A protein surface built largely from nonpolar helices offers few hydrogen bonds to guide a partner into place. A binder must find its register by shape, while accommodating the charged groups that border the site. This is the problem posed by a SMODS and SLOG-associating 2TM effector domain-containing protein from Gammaproteobacteria.

The target sequence, which may be a single domain of that protein: MYQTRYWNLLKELKAQVAYLHGYAARDELYDKAVNIFLGLTSSVSIAGWAIWTEYQLVWACIIAASQVVTAIKPFFPFNQRLKVVSELNNHIQSIFLETERGWFKVSEGQLSEEEIHNETVKLKDRVLSAERATLNGVILPRKLDLKKSSEASADEYFTINYLS

The starting design, an 84-residue minibinder that lays two helices against it: GKEKIIFKIKFLKFLLPFLKFIRKIVEDALDDIYYKSDYDDDDYEDDEEIYENLIIIARALLDIAEFIAKEFLEELKEEREEEE

Predicted complex (target, then binder):
Amino acid sequence: MYQTRYWNLLKELKAQVAYLHGYAARDELYDKAVNIFLGLTSSVSIAGWAIWTEYQLVWACIIAASQVVTAIKPFFPFNQRLKVVSELNNHIQSIFLETERGWFKVSEGQLSEEEIHNETVKLKDRVLSAERATLNGVILPRKLDLKKSSEASADEYFTINYLS
Amino acid sequence: GKEKIIFKIKFLKFLLPFLKFIRKIVEDALDDIYYKSDYDDDDYEDDEEIYENLIIIARALLDIAEFIAKEFLEELKEEREEEE
């Protein structure tokens, strides 16, 4: 019973590591892509295409969109959220490795049910502390596609490393 | 001539996927705002509404630009094929 709870925590931590990694990678990509877009729309090369009078409506729409994006870019969450998520993931990775190391003792029967419970609570307490210290009230919108892929990645990890 | 048409086609073929990707980013930012408003109930109102409206405008402008650019690309492809 408590051995199963410890194992479930181990699986959840691996899925969380994969989820936060994907979250940070996508936010980084989004931040870079927006910056490239704004750089291109402000380029003299793009202004040269504006003399293309037959298609000036396309250029006007792109430039107008870039001006709106410039005005709202400070409110995009990607760059600041990237840093927060990356820092949290570093902590969760460390906790995952410690949890995986402890699984040896749990699976070998070296710990009583009380000792397994205490270790599980200790590790959960460290996760909560890492979240409080890193997130500091920041809301992370749930990304369903990343959740599904992260759970699949975690399942694959445990199938490869523990099923045989 | 033909070189000018081919260059326009290459430029639009590069531009269209990039505009689609920027639109997706803007849409994901809007989804994040909707996620937050579902959780917080009604304690933020004025600033986030303005931000949401600006994102919607940016999305609409990108949609218009993409639609018109697609039409130009198809027209240029037909013009190139007629000149074989």

All structures and effects on binding here are a prediction model's presumably reasonable guesses, and none has been measured. In each round a script makes one or more replacements in the best design so far, called the template.

The first round makes Leu54Gly in the binder's second helix, where the leucine rests against the target's Ile72. The variant's predicted affinity rises above that of the starting design, and it becomes the template. Glycine only grazes target Val68 and Ile72, so its own contacts do not explain the gain. Losing the side chain may let the helix settle differently, since nearby binder Tyr51 now reaches more of the target.

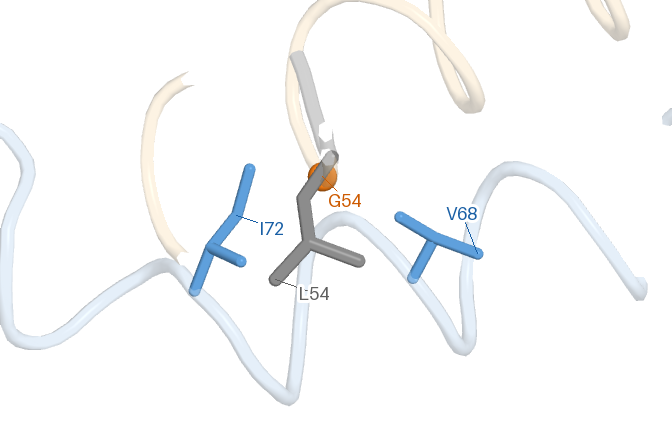
Leu54Gly beside target Val68 and Ile72, with the old side chain gray, the new one orange and target residues blue. Here and below, any dashes link polar atoms that lie close in one sampled model; the description keeps to bonds found in a majority of the models.

Phe18Gln/Asp28Asn/Ala65Leu comes next. Binder Phe18 lies on target Phe37, Asp28 packs and hydrogen-bonds with target Tyr30, and the binder's Ala65 brushes target Val58, Cys61 and Ile62. Put simply, the variant is predicted to stick far less tightly, and the template stays. No reliable pose emerges. A lost aromatic contact, a lost charge or crowding at position 65 could each be responsible.

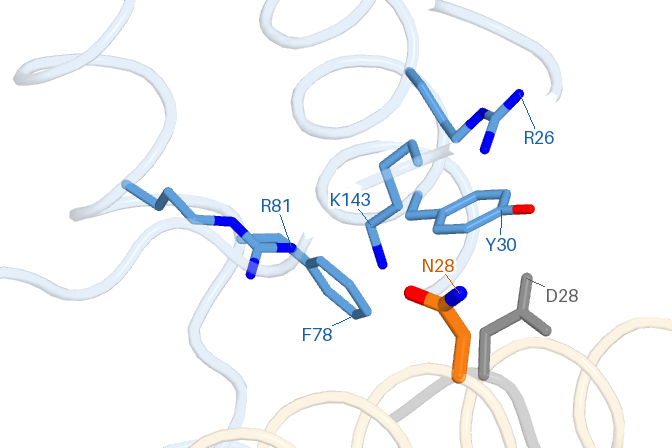
Asp28Asn with target Arg26, Tyr30, Phe78, Arg81 and Lys143.

Lys24Glu reverses a charge on the first helix, at a residue that just reaches target Tyr30. In terms of predicted binding it is neither a gain nor a loss, and it is not kept. The glutamate finds no lasting contact, while binder Asp28 trades its hydrogen bond to Tyr30 for a salt bridge with target Lys143. The exchange appears roughly even.

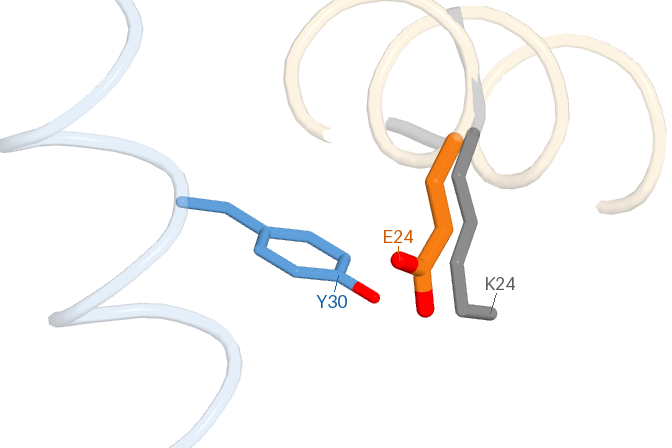
Lys24Glu near target Tyr30.

Tyr51Val removes a ring that lies against target Ile72, Phe75 and Phe76 and hydrogen-bonds to the Phe75 backbone. Following this replacement, the binder is expected to bind about as strongly as before, so the template is unchanged. Valine retains only the packing on Phe75, and binder Ala29 picks up target Phe78. The tyrosine's wider contacts seem dispensable.

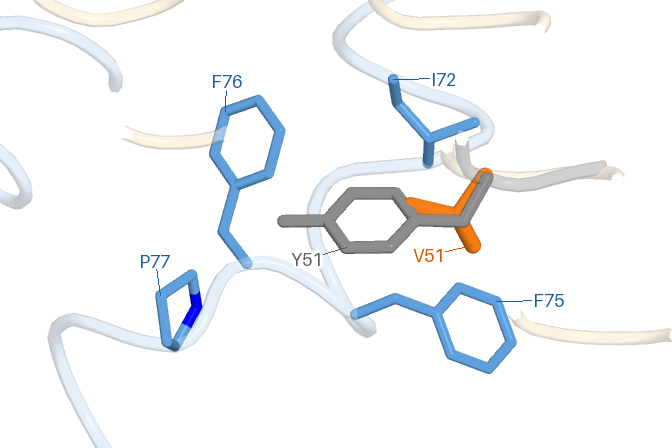
Tyr51Val with target Ile72, Phe75, Phe76 and Pro77.

Asp28Gln/Asp47Gly/Ile55Lys alters the binder's contacts with target Tyr30, with Phe75, and with Ile72 and Phe76, respectively. By the model's reckoning this is a much weaker binder, and it is set aside. The model cannot place it with confidence. Lysine would be costly to bury among nonpolar groups, but its effect cannot be separated from the others.

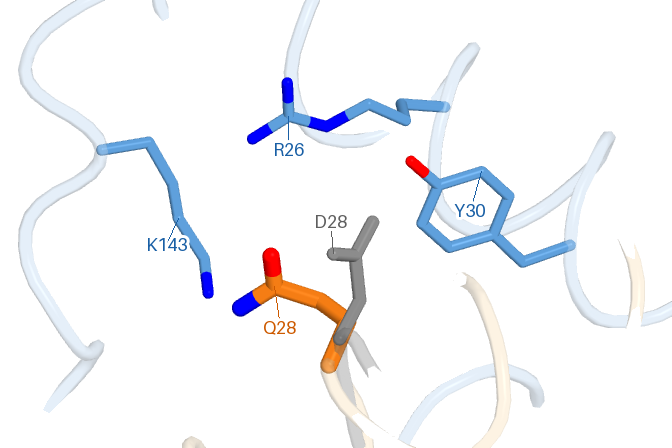
Asp28Gln with target Arg26, Tyr30 and Lys143.

In Leu12Gly/Asp28Trp/Phe72Met, the leucine being replaced skims target Tyr55, the aspartate binds target Tyr30, and the phenylalanine sits on target Tyr55 and Val58. Predicted engagement of the target wanes sharply, and the template stands. Without a trustworthy pose, a glycine-loosened helix, a bulky indole and a missing phenyl ring all remain possible causes.

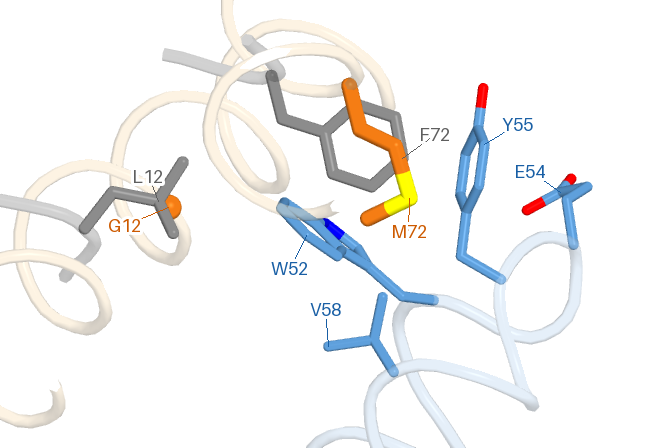
Phe72Met and Leu12Gly near target Trp52, Glu54, Tyr55 and Val58.

Asp47Tyr/Tyr51Pro/Phe72Leu changes both ends of the second helix's footprint. Binder Asp47 and Tyr51 meet the target around Phe75, while Phe72 covers target Tyr55 and Val58. Computed affinity about matches that of the template, which is retained. Tyr47 makes no steady contact, Pro51 still touches Phe75, Leu72 keeps only Tyr55, and binder Ala29 again gains target Phe78. These outer positions appear forgiving, even of proline.

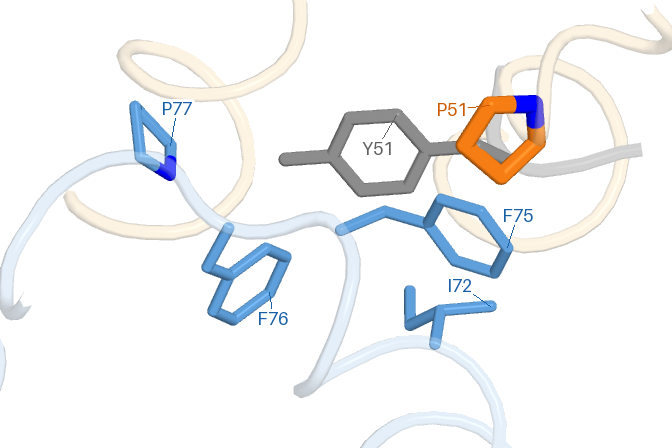
Tyr51Pro with target Ile72, Phe75, Phe76 and Pro77.

Ile25Phe/Asp28Met/Ala65Arg replaces an isoleucine nestled among target Tyr30, Val34 and Phe78, the aspartate on Tyr30, and the alanine near target Val58, Cys61 and Ile62. In short, the model expects a far looser hold, and the variant is dropped. It has no dependable pose. Every new side chain is larger, so crowding is plausible, though no single replacement can be blamed.

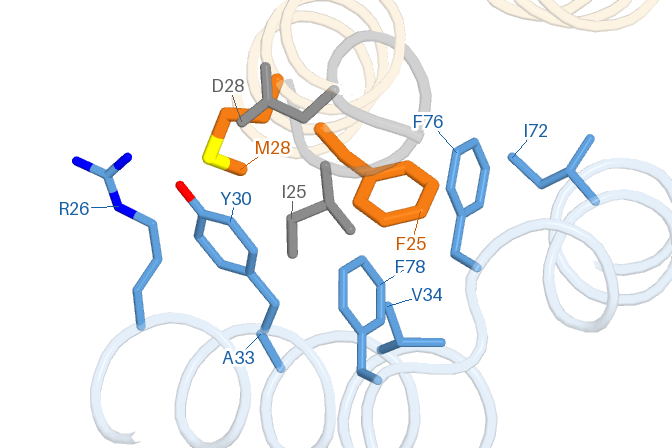
Ile25Phe and Asp28Met with target Arg26, Tyr30, Ala33, Val34, Ile72, Phe76 and Phe78.

Ile25Glu changes only that isoleucine between target Tyr30, Val34 and Phe78. For predicted binding this is a long step backward, and the template stays. The complex is no longer confidently modelled. A carboxylate here would probably have to shed its water with no countercharge in return.

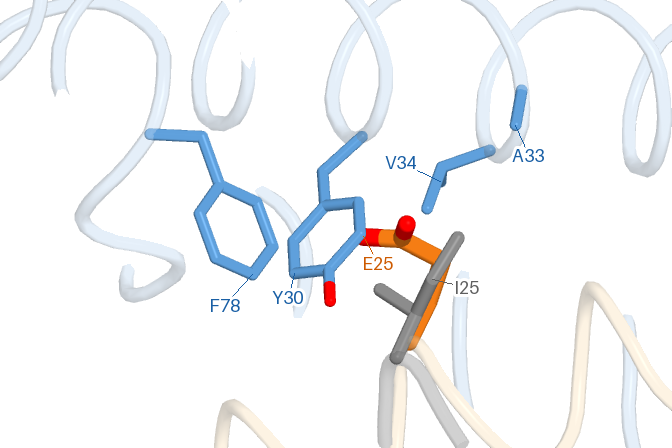
Ile25Glu, superposed on the template's pose, with target Tyr30, Ala33, Val34 and Phe78.

Leu61Glu places the same acid on the second helix, where the leucine lies over the target's Ala64 and Ala65. After this replacement, modelled binding is about as strong as before, and leucine is retained. Glutamate packs on both alanines and gains a hydrogen bond to the target's Ala65 backbone. Its methylene groups may stand in for leucine while the charge stays partly solvated.

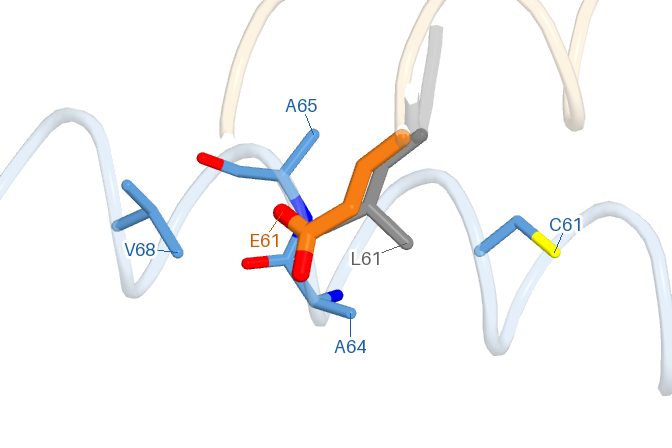
Leu61Glu with target Cys61, Ala64, Ala65 and Val68.

Phe21Asp replaces a first-helix ring that spans target Leu29, Tyr30 and Ala33. The model judges the variant a far weaker binder, and it is not adopted. No convincing pose is found. Aspartate is presumably too short and too polar to cover that patch.

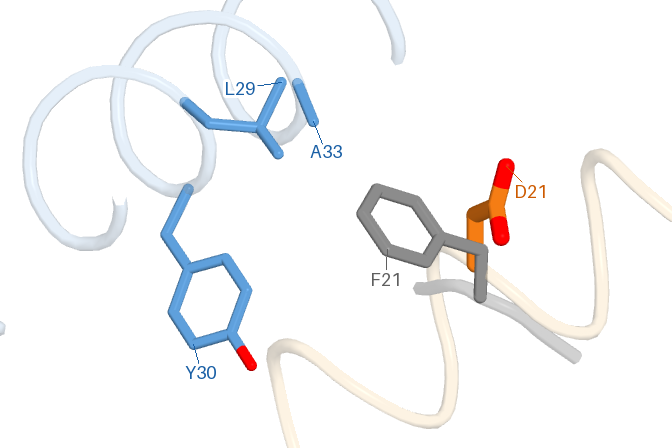
Phe21Asp, superposed on the template's pose, with target Leu29, Tyr30 and Ala33.

Ala29Asp changes a binder methyl group that sits against target Phe76. Computed engagement falls steeply, leaving the template in place. The variant's position on the target becomes uncertain. Both the added bulk and a negative charge against an aromatic ring are likely penalties.

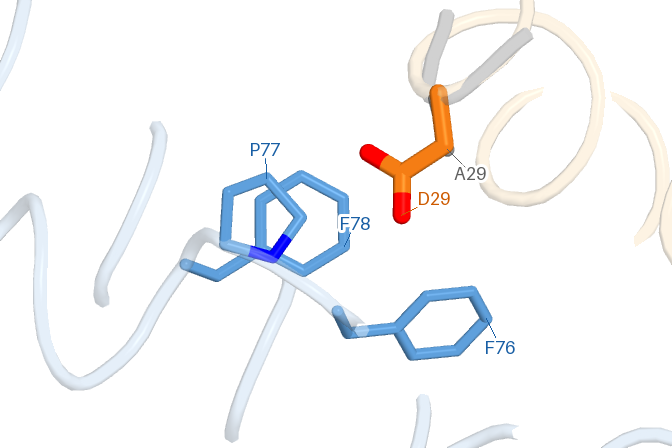
Ala29Asp, superposed on the template's pose, with target Phe76, Pro77 and Phe78.

Leu15Arg alters the first-helix residue that packs against target Ile62. Predicted affinity drops far below the template's, and the variant is discarded. Again the model offers no secure pose, which suggests that a guanidinium group is poorly accommodated in this aliphatic contact.

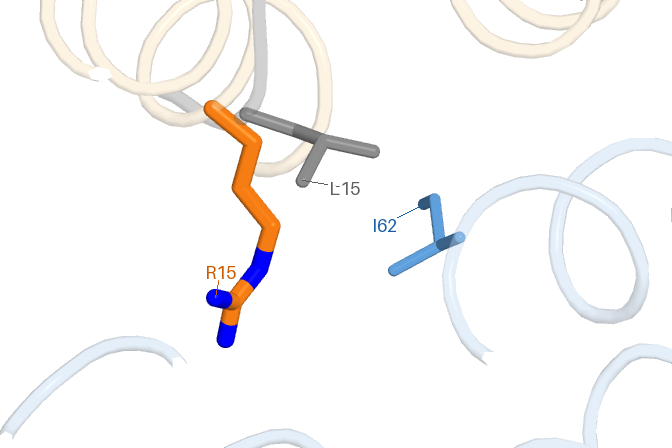
Leu15Arg, superposed on the template's pose, with target Ile62.

Leu15Trp/Ile22Tyr/Tyr51Glu changes the leucine on target Ile62, an isoleucine on target Ala33 and Phe37, and the tyrosine beside target Ile72, Phe75 and Phe76. Simply stated, the variant is predicted to stick much less tightly, and the template remains. It cannot be placed reliably. The larger rings may overfill the interface, although the new charge could also contribute.

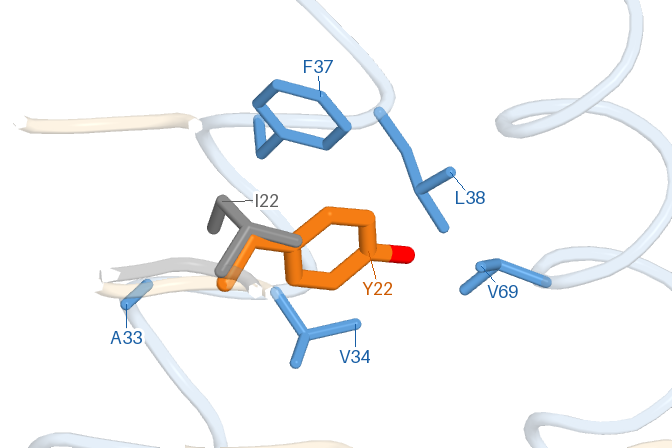
Ile22Tyr with target Ala33, Val34, Phe37, Leu38 and Val69.

Ile22Val/Tyr35Phe/Leu76Phe makes chemically conservative changes. Binder Ile22 meets target Ala33 and Phe37, Tyr35 lies along the target loop at Ile139, Pro141 and Arg142, and Leu76 grazes target Tyr55. As to predicted binding, the result is a major setback, and it is not kept. No credible pose results, and the template's contacts do not explain why such modest changes cost so much.

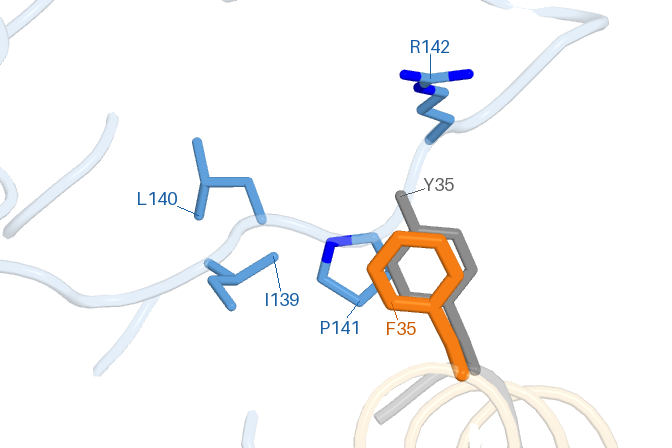
Tyr35Phe with target Ile139, Leu140, Pro141 and Arg142.

Leu15Phe returns to the binder's contact with target Ile62. With this replacement, the binder is expected to bind about as strongly as before, so leucine stays. Phenylalanine packs on the same isoleucine. Taken with the arginine result, this suggests that nonpolar character matters more here than exact shape.

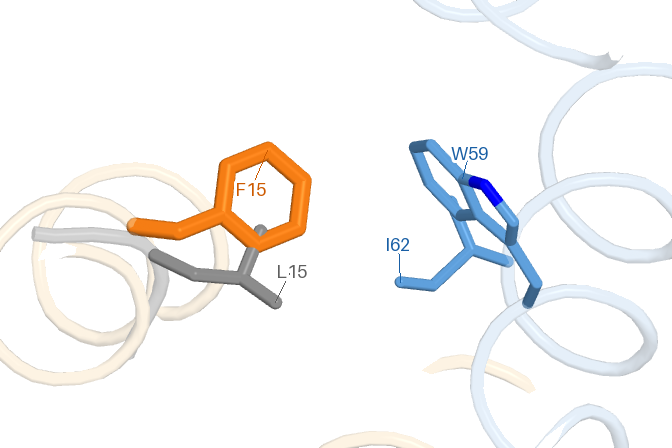
Leu15Phe with target Trp59 and Ile62.

Lys2Ile/Lys24Glu/Asp47Gln replaces a lysine with no lasting target contact, the lysine at the edge of target Tyr30, and the aspartate against target Phe75. By the model's estimate this is a stronger binder, and it becomes the template with all three replacements. Ile2 stays clear of the target, Glu24 skims Tyr30 and Gln47 packs on Phe75, while binder Asp28 again swaps its Tyr30 hydrogen bond for a salt bridge to target Lys143. A neutral amide may suit Phe75 better than a carboxylate, but that replacement is not isolated, and Lys24Glu alone has no clear effect.

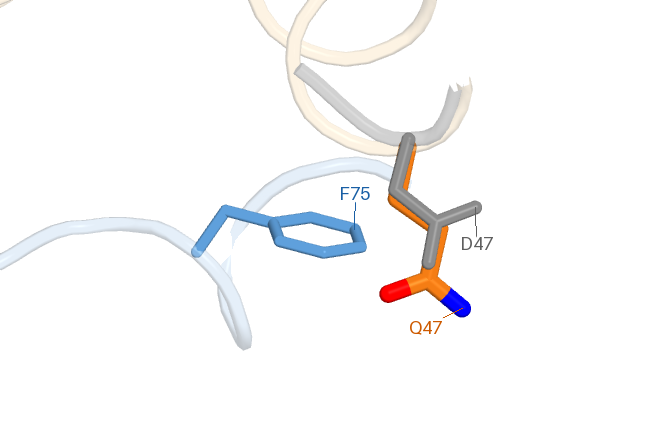
Asp47Gln beside target Phe75.

Leu61Tyr puts a ring in place of the leucine over the target's Ala64 and Ala65. Predicted engagement intensifies, and the replacement is carried forward. Tyrosine keeps both alanine contacts and extends to target Cys61. Small side chains leave a shallow stretch of helix, which a broad ring probably covers better than leucine or glutamate.

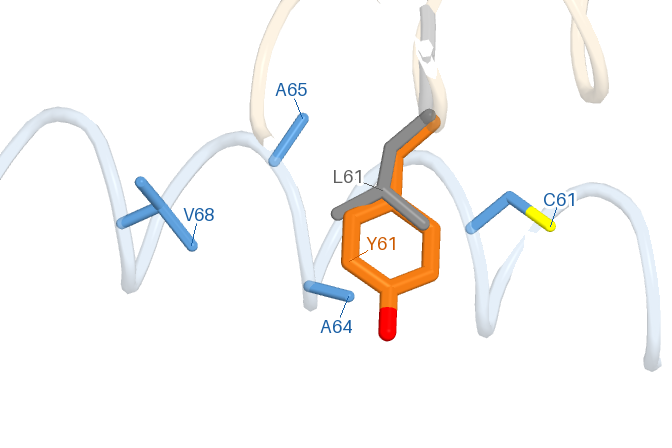
Leu61Tyr with target Cys61, Ala64, Ala65 and Val68.

The best design overall is therefore Lys2Ile/Lys24Glu/Asp47Gln/Leu54Gly/Leu61Tyr. It is predicted to bind far better than the starting design, with a confidently modelled interface.

Its sequence: GIEKIIFKIKFLKFLLPFLKFIREIVEDALDDIYYKSDYDDDDYEDQEEIYENGIIIARAYLDIAEFIAKEFLEELKEEREEEE

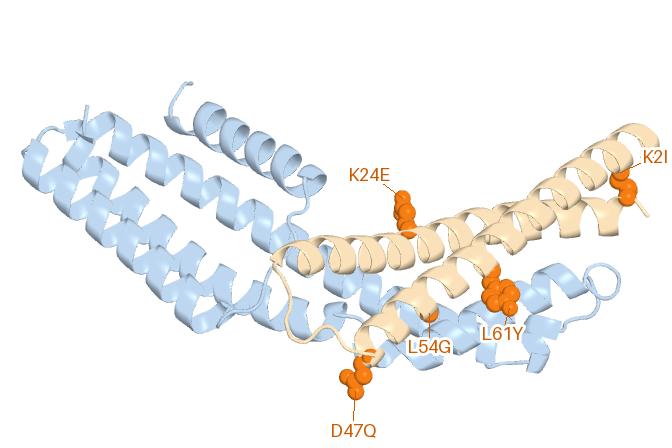
The whole final complex, with the target pale blue, the binder pale orange and side chains that differ from the start as orange spheres.

For this target, the predictions favor a nonpolar stripe along the binder's first helix: leucine or phenylalanine at 15 against target Ile62, phenylalanine at 21 over target Leu29, Tyr30 and Ala33, isoleucine at 25 among target Tyr30, Val34 and Phe78, and alanine at 29 against target Phe76. Charge is best avoided at all four, since each charged replacement tried there sharply weakens predicted binding. Binder Phe18 and Ile22 continue the stripe over target Phe37, though neither is tested alone.

Charge fits at the polar border, where binder Asp28 pairs with target Lys143, and Asp32 with target Arg81 and Lys143, next to Tyr35 on the target's loop. Every variant lacking Asp28 fares badly in the model, but always with other replacements, so keeping it is a precaution.

On the second helix, the predictions favor glycine over leucine at 54, facing target Val68 and Ile72, and tyrosine at 61, covering the target's Cys61, Ala64 and Ala65. Binder positions 47, 51 and 72 appear more permissive, leaving room for variation around a closely fitted nonpolar core.